# Minibinder variants against a bacterial DUF4402 domain-containing protein

Target sequence: MVASSRAAANFPVPGTGVLRVAHGTYEHASNLAAGTTIDYCRIPKGAVVVGGYWCGDDLDTGTEELNIDIGWAANGVDAADPDGFGNLDVITGDVSVHVPVAGIYYPLQGKLFTDGPQTFGAETVLQAVINVDAATGGTGTTSMVVYYYVP

Starting binder: HYDVLNMIVEKDTPEKAKANPKKLPLMHRSMQDGLQFRRLFREYGIDFVRFYPENGEFLQEFKVEHH

Predicted complex (target, then binder):
């Protein structure tokens, strides 16, 4: 017997065939210190996030140490979850953290894989958190894109 | 039955889309590669994804590639 977590996840279908894209872009002028948050975009009360991605330039040009959580800030109803959409180091599966090569993107993961679409009870800031800063460099452009609907 | 999935791109404009011509293609590619979006495309017979700003003319349309 084989159990599949994919079969357990629900993906709600929009009634009108309309989804919304929230997105934001940040220009890294310098190596952001560990503990820094990057606020990419906001989603409204009641939003149901069904997917998205993070992408950017190669921010760590030395020994690969950059480690980024992708998630959300507390919104007064839902607790913060800095890695609610996953962690880039976990996504790459090695001792170093890479930002994407041009044309490559990192799908949002975390609770989207384990729990399915994520519902937010209030206006919510979607963010990245730098856990470990880049060994060398730290400049470039990064973006987050989120697909959601409001019931 | 829906043959078009409409996506509203928040805070975008035709001018911004022209200034960054890789953004909408990347959005489309991420949807095309996603298992959940592929299920949606197939289940509802989606042939096209159209991106719109919140107000104004649509930005761009992409044909869905069914595999």
């Amino acid at each position: 017997m084989v159990a599949s977590s994919r079969a357990a996840a629900n993906f709600p279908v929009p009634g009108t065939g309309v989804l919304r894209v929230a997105h934001g872009t940040y220009e890294h002028a310098s190596n952001l210190a560990a503990g820094t948050t990057i606020d990419y975009c906001r989603i409204p009360k009641g939003a149901v996030v069904v997917g998205g991605y993070w992408c950017g330039d190669d921010l760590d040009t030395g020994t690969e140490e950059l480690n980024i959580d992708i998630g959300w800030a507390a919104n007064g109803v839902d607790a913060a979850d800095p890695d609610g959409f996953g962690n880039l180091d976990v996504i790459t599966g090695d001792v170093s953290v890479h930002v994407p090569v041009a044309g490559i993107y990192y799908p949002l993961q975390g609770k989207l894989f384990t729990d399915g679409p994520q519902t937010f009870g209030a206006e919510t800031v979607l963010q990245a958190v730098i856990n470990v800063d880049a060994a060398t460099g730290g400049t470039g452009t990064t973006s987050m894109v989120v697909y959601y609907y409001v019931p | 039955h829906y043959d078009v999935l409409n996506m509203i791109v928040e805070k975008d404009t035709p001018e911004k889309a022209k200034a960054n011509p890789k953004k909408l293609p990347l959005m489309h590619r991420s949807m095309q590669d996603g298992l959940q979006f592929r299920r949606l495309f197939r289940e509802y017979g989606i042939d096209f994804v159209r991106f719109y700003p919140e107000n104004g003319e649509f930005l761009q349309e992409f044909k869905v590639e069914h595999h």

All structures and binding effects below are model predictions, and experiments might show something different.

## Histidine 1 to serine and glycine 34 to asparagine

These edits replaced two binder loop residues, neither in steady contact with the target. Together they were predicted to strengthen binding greatly, and the design became the current lead. The binder shifted, bringing its Phe37 against target Phe11. Ser1 stayed free, while Asn34 grazed target Val50 and Gly51. Replacing a flexible glycine may have steadied the loop, but neither edit was tested alone.

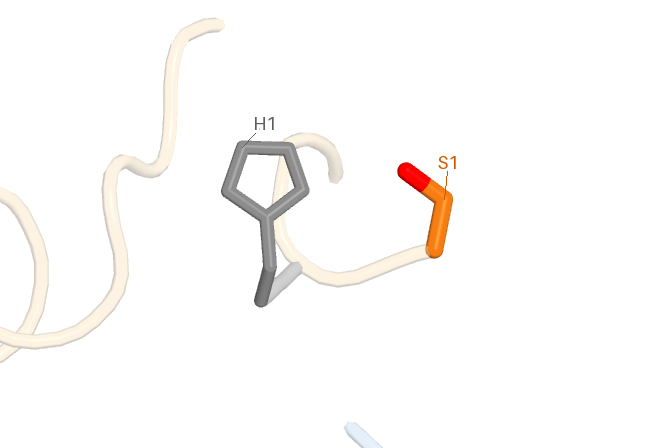
Histidine 1 to serine, with the old binder overlaid on the new pose (old side chain gray, new orange); target residues, blue elsewhere, are too distant to draw. Each close-up shows one of several predicted models, with close polar atoms joined by dashes; the discussion ignores those that don't recur across predictions.

## Methionine 31 to leucine

Met31, in the binder's second helix, rested against target Tyr147. Leucine was predicted to improve binding and was carried forward. It kept that contact, although binder Met27 stopped packing against the same ring. The less flexible leucine may have cost less to hold in place.

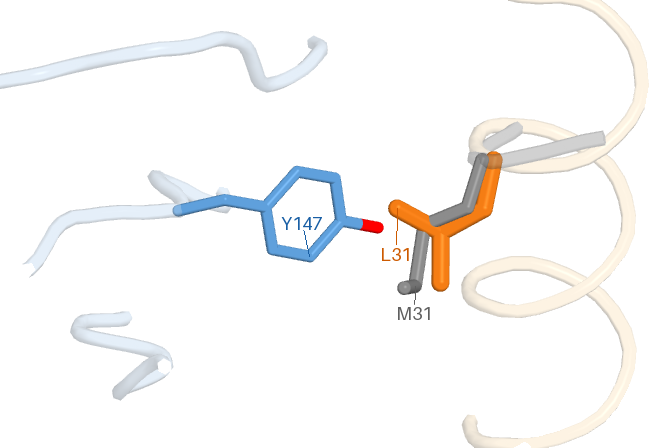
Methionine 31 to leucine, beside target Tyr147.

## Isoleucine 8 to tyrosine and arginine 39 to valine

Ile8, in the binder's first strand, lay against target Val18 and Arg20 and formed backbone hydrogen bonds with Leu19 and Val21. Binder Arg39, in the third helix, brushed target Ala7 and Ala8. This design was predicted to bind far more weakly than the current lead. Tyr8 kept the strand contacts, Val39 made no steady contact, and binder Glu10 lost its packing against target Arg20. The ring may have crowded that arginine, though either edit could have been responsible.

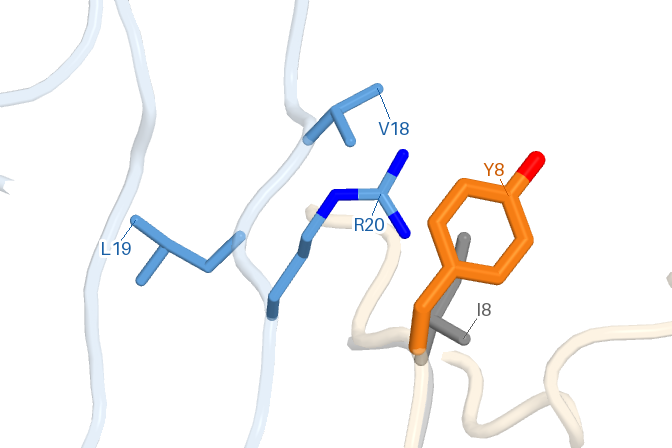
Isoleucine 8 to tyrosine, with target Val18, Leu19 and Arg20.

## Aspartate 12 to methionine and glutamine 36 to phenylalanine

Binder loop residue Asp12 had no steady partner, while Gln36 in the third helix touched target Phe11. The pair was predicted to strengthen binding, and both edits joined the current lead. Met12 grazed target His23, and Phe36 settled against target Val50, a plausible hydrophobic match. Binder Asn6 replaced Phe37 against target Phe11, and binder Ser30 gained packing against target Tyr147, so the benefit had several possible sources.

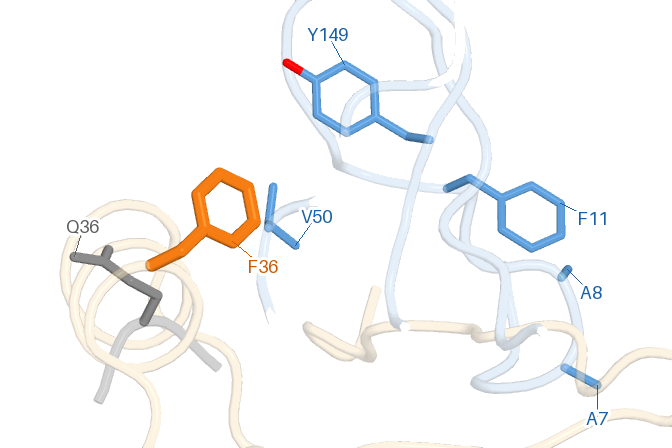
Glutamine 36 to phenylalanine, near target Phe11 and Val50.

## Phenylalanine 48 to tyrosine

Phe48, in the binder's second strand, made no lasting target contact. Tyrosine was predicted to leave binding essentially unchanged and was not kept. Its added hydroxyl likewise found no target partner, and binder Leu40 gained target Pro12 as binder Asn6 lost target Phe11.

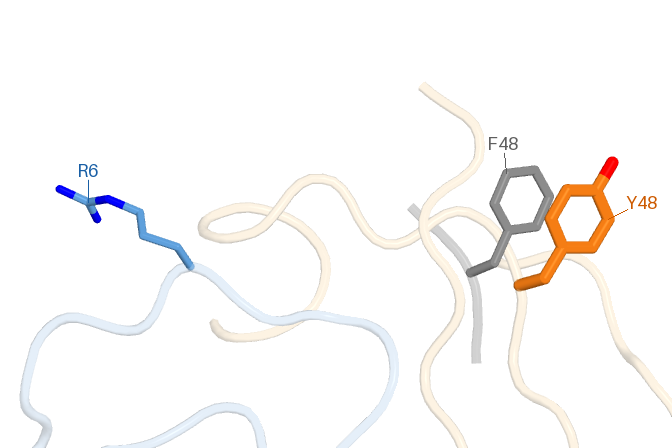
Phenylalanine 48 to tyrosine, with target Arg6.

## Asparagine 6 to tyrosine and methionine 7 to phenylalanine

In the binder's first strand, Asn6 touched target Phe11, and Met7 sat among target Leu19, Val21 and Tyr147. The two aromatic replacements were predicted to impair binding. Phe7 kept methionine's partners, Tyr6 only skimmed target Val18 and Leu19, and binder Ser30 lost its packing against target Tyr147. The added bulk may have displaced the binder.

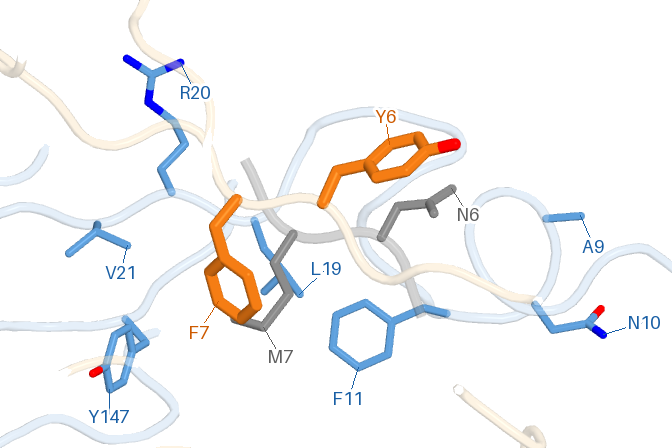
Asparagine 6 to tyrosine and methionine 7 to phenylalanine, with target Phe11, Leu19, Val21 and Tyr147.

## Tyrosine 44 to tryptophan and glutamate 54 to threonine

Tyr44, in the binder's third helix, had no steady contact in the current lead, whereas its loop residue Glu54 formed a salt bridge with target Arg20. The edits were predicted to weaken binding sharply. Trp44 reached target Val13, but Arg20 lost its salt bridges to both binder positions 10 and 54, which probably outweighed the new packing.

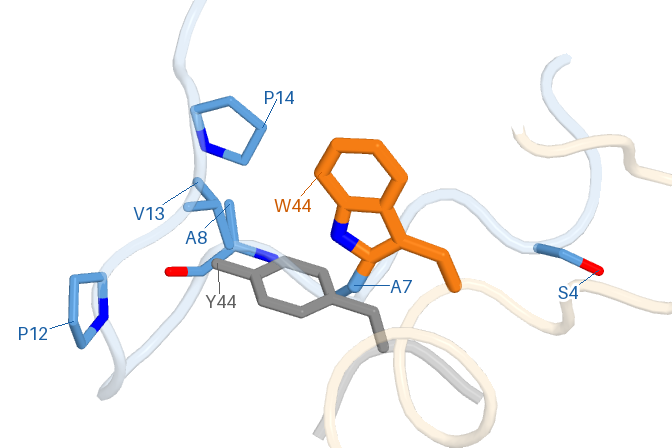
Tyrosine 44 to tryptophan, near target Pro12, Val13 and Pro14.

## Isoleucine 8 to glutamate and leucine 26 to lysine

Charged residues replaced binder Ile8, which covered target Val18 and Arg20, and second-helix Leu26, which lay against target Tyr53 and Tyr105. The design was predicted to bind much more weakly. It could not be placed reliably on the target, so the loss of hydrophobic packing at both sites was only a plausible explanation.

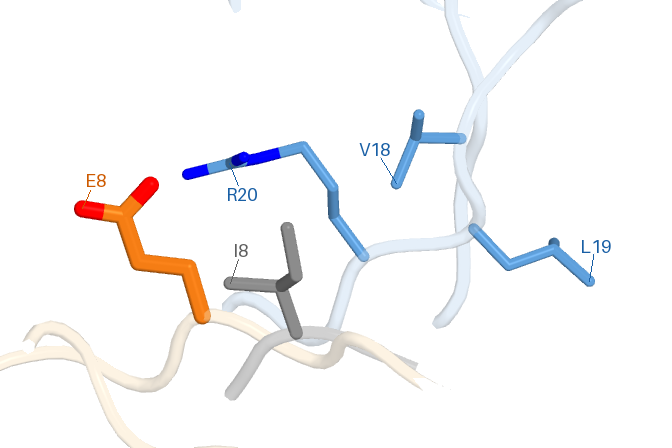
Isoleucine 8 to glutamate, overlaid on the earlier pose with target Val18, Leu19 and Arg20.

## Phenylalanine 36 to isoleucine

Binder Phe36 leaned on target Val50. Isoleucine there was predicted to weaken binding. The binder shifted, and both its Ile36 and Leu40 met target Phe11. The shorter, branched side chain apparently served less well than a ring reaching Val50.

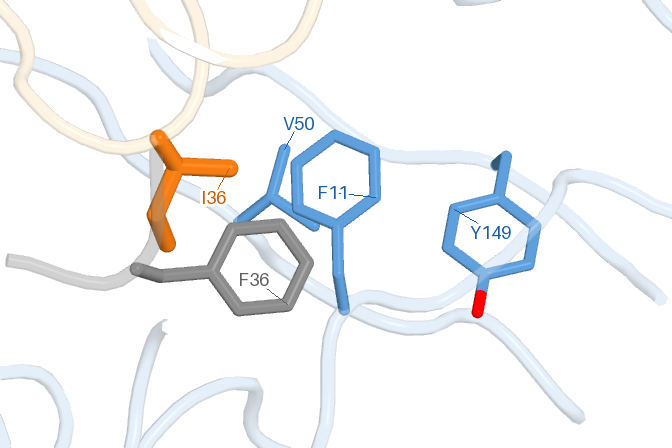
Phenylalanine 36 to isoleucine, with target Phe11, Val50 and Tyr149.

## Methionine 27 to tryptophan and phenylalanine 36 to valine

Met27, in the binder's second helix, nestled among target Val21, Tyr53 and Val145, its backbone hydrogen-bonded to Tyr147. Binder Phe36 touched target Val50. Changing both was predicted to impair binding severely, and no dependable complex emerged. Tryptophan may have been too large for its site, valine too short, or both.

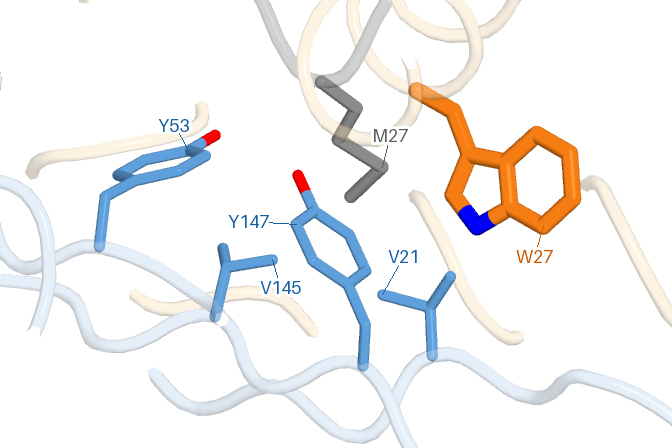
Methionine 27 to tryptophan, overlaid on the earlier pose with target Val21, Tyr53, Val145 and Tyr147.

## Isoleucine 8 to glutamate

Here binder Ile8, normally against target Val18 and Arg20, was changed alone. The design was predicted to bind more weakly. Glu8 kept the backbone bonds and formed a salt bridge with Arg20, but isoleucine's packing disappeared and binder Glu10 lost its own bridge, suggesting competition between the acids. The larger predicted loss when lysine 26 was also present implied that the lysine did additional harm.

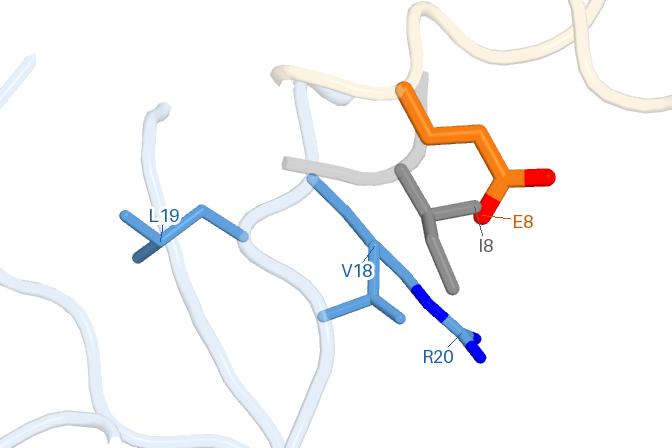
Isoleucine 8 to glutamate, beside target Val18, Leu19 and Arg20.

## Glutamate 10 to arginine

Binder loop residue Glu10 formed a salt bridge with target Arg20, lay against Ala22, and hydrogen-bonded with Val21, His23 and Tyr148. Reversing its charge was predicted to weaken binding greatly. Arg10 kept those hydrogen bonds and added one to the backbone of target Arg42, but both salt bridges to Arg20 vanished, consistent with repulsion between the arginines.

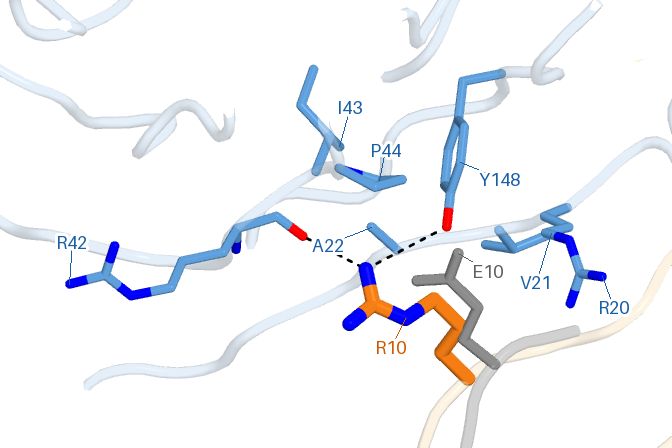
Glutamate 10 to arginine, with target Arg20, Arg42 and Tyr148.

## Glutamate 10 to asparagine and glutamate 54 to glutamine

Neutral amides replaced both binder glutamates that paired with target Arg20. The result was predicted to bind far more weakly. Asn10 retained hydrogen bonds with target Val21, His23 and Tyr148, while Gln54 merely brushed Arg20. Leaving that arginine without a firm polar partner was the likely cause.

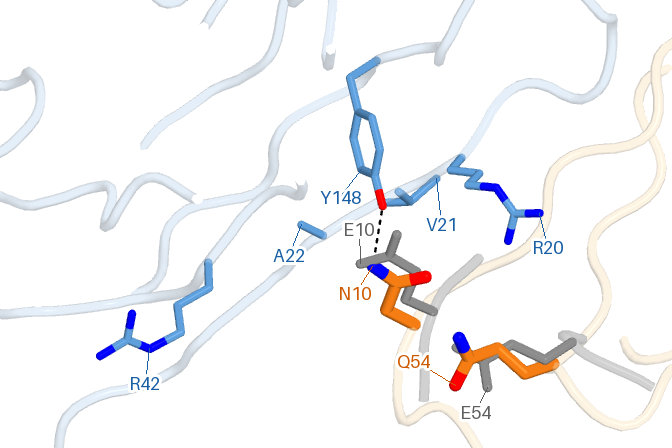
Glutamate 10 to asparagine and glutamate 54 to glutamine, with target Arg20, Val21 and Tyr148.

## Phenylalanine 37 to isoleucine and arginine 50 to glutamate

Phe37, in the binder's third helix, contacted target Leu19, Val50 and Tyr147, while Arg50 in its second strand had no steady target partner. These edits were predicted to impair binding heavily, leaving the binder's placement uncertain. Losing the ring could have opened a hydrophobic gap, but the charge reversal could also have disturbed the binder's fold.

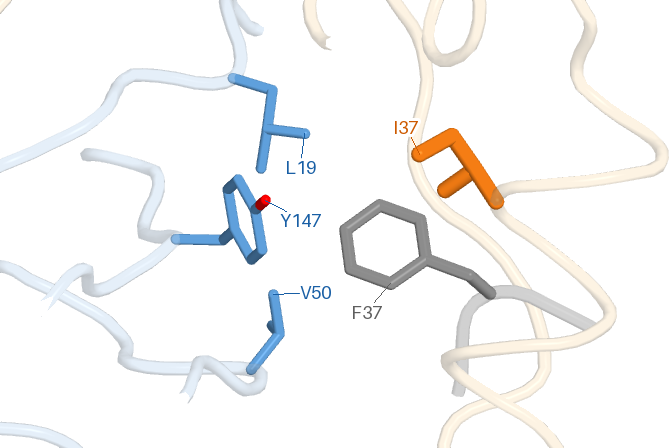
Phenylalanine 37 to isoleucine, with target Leu19, Val50 and Tyr147.

## Leucine 5 to proline

Leu5, in the binder's first strand, rested on target Leu19. Proline was predicted to weaken binding drastically, and no reliable arrangement was found. With a constrained backbone and no amide hydrogen, proline probably distorted the strand that paired with the target.

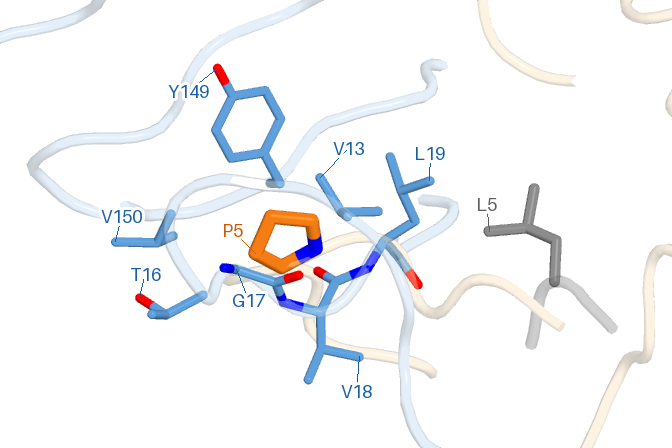
Leucine 5 to proline, overlaid on the earlier pose with target Gly17, Val18 and Leu19.

## Lysine 23 to serine and phenylalanine 48 to tyrosine

Lys23, in the binder's second helix, touched and hydrogen-bonded to target His23, while binder Phe48 lay outside the interface. Predicted binding stayed about the same, and the current lead was retained. Ser23 only grazed target Tyr53 and Tyr48 remained free, suggesting that the lysine's contacts were dispensable.

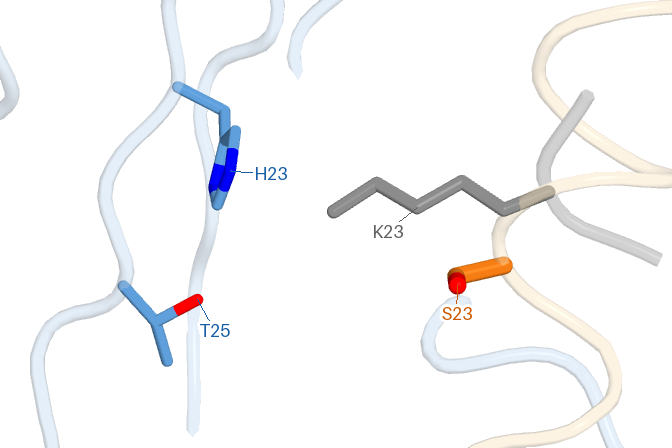
Lysine 23 to serine, near target His23 and Thr25.

## Glutamate 10 to asparagine

Binder Glu10, a salt-bridge partner of target Arg20, was replaced with binder Glu54 left intact. The design was predicted to bind about as tightly as the current lead and was not adopted. Both salt bridges were lost, but Asn10 hydrogen-bonded to target Arg20 and Tyr148 and kept the backbone bonds. The bond to Arg20, absent when Gln54 accompanied this edit, may have compensated.

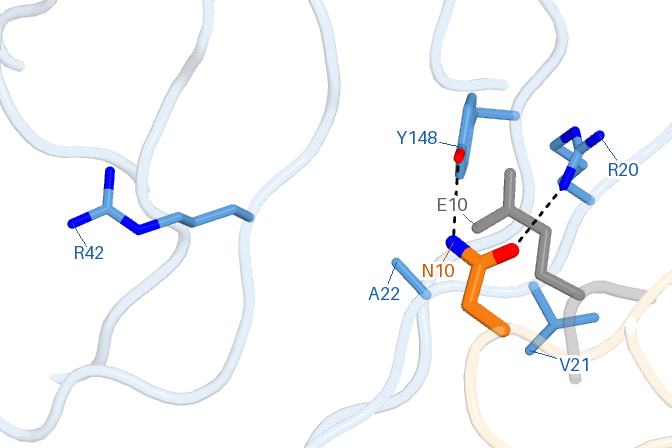
Glutamate 10 to asparagine, with target Arg20, Val21 and Tyr148.

## Glutamate 54 to phenylalanine

Binder Glu54 met the target only through its salt bridge with Arg20. An aromatic ring in its place was predicted to impair binding greatly. No trustworthy contacts could be assigned, but the result fitted a preference for an acid here, as did the designs carrying threonine or glutamine.

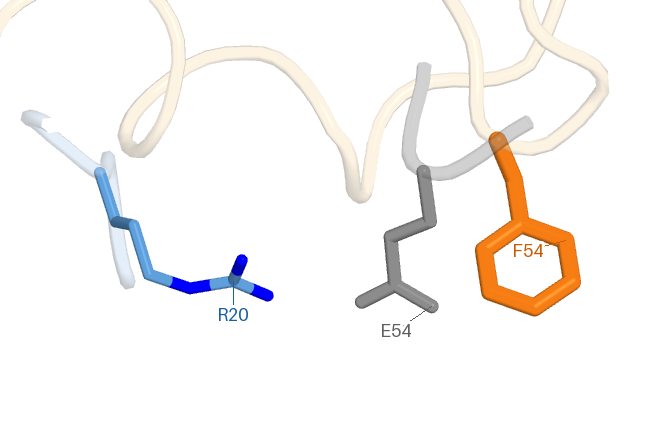
Glutamate 54 to phenylalanine, overlaid on the earlier pose with target Arg20.

## Serine 30 to lysine and phenylalanine 36 to valine

Ser30, in the binder's second helix, sat among target Tyr53, Tyr105 and Tyr147, hydrogen-bonding to Tyr147, while binder Phe36 covered target Val50. This design was predicted to bind much more weakly and had no well-defined position on the target. Lysine probably fitted poorly among the tyrosines, although losing the ring at position 36 may have contributed.

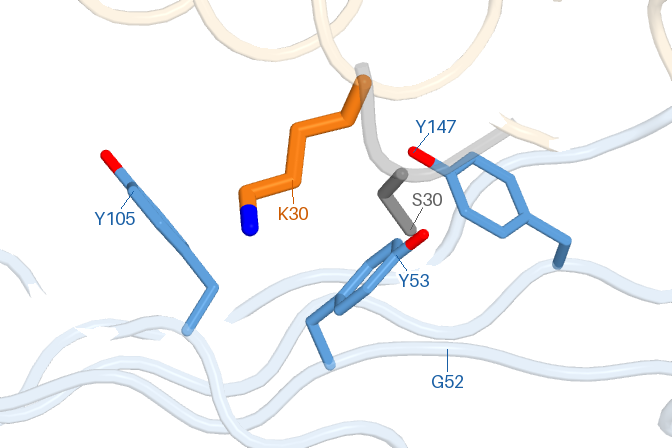
Serine 30 to lysine, with target Tyr53, Tyr105 and Tyr147.

## The final design and the target's preferences

The best design combined histidine 1 to serine, aspartate 12 to methionine, methionine 31 to leucine, glycine 34 to asparagine and glutamine 36 to phenylalanine. It was predicted to bind far more tightly than the starting binder.

Final sequence: SYDVLNMIVEKMTPEKAKANPKKLPLMHRSLQDNLFFRRLFREYGIDFVRFYPENGEFLQEFKVEHH

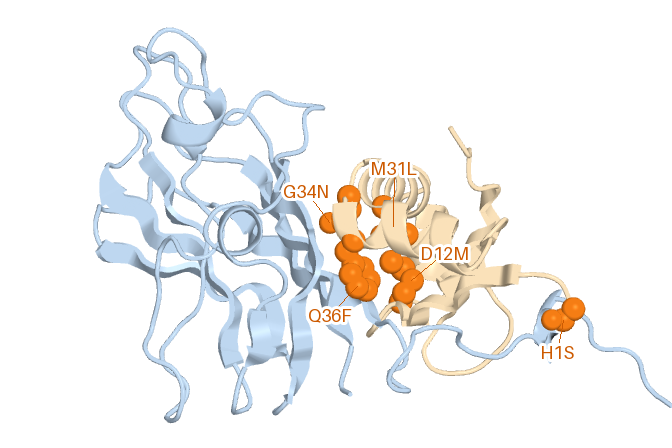
The final complex, with the target pale blue, the binder pale orange and side chains differing from the start as orange spheres.

The predictions favored a binder strand paired with the backbone of target Leu19 and Val21, carrying nonaromatic hydrophobic side chains at positions 5, 7 and 8. Around target Arg20, they favored glutamate at binder position 54 and either glutamate or asparagine at 10.

Against the target's tyrosine-rich surface, the preferred binder residues were Leu26, Met27, a small Ser30 and Leu31. Phenylalanines at binder positions 36 and 37 covered target Val50, whose backbone hydrogen-bonded with binder Asn34. Binder positions 23 and 48 tolerated the edits tried.

The predictions disfavored proline in the pairing strand, positive charge at binder position 10 and loss of the acid at 54. On the less certain evidence of paired edits, they also disfavored lysine or extra bulk at the closely packed positions.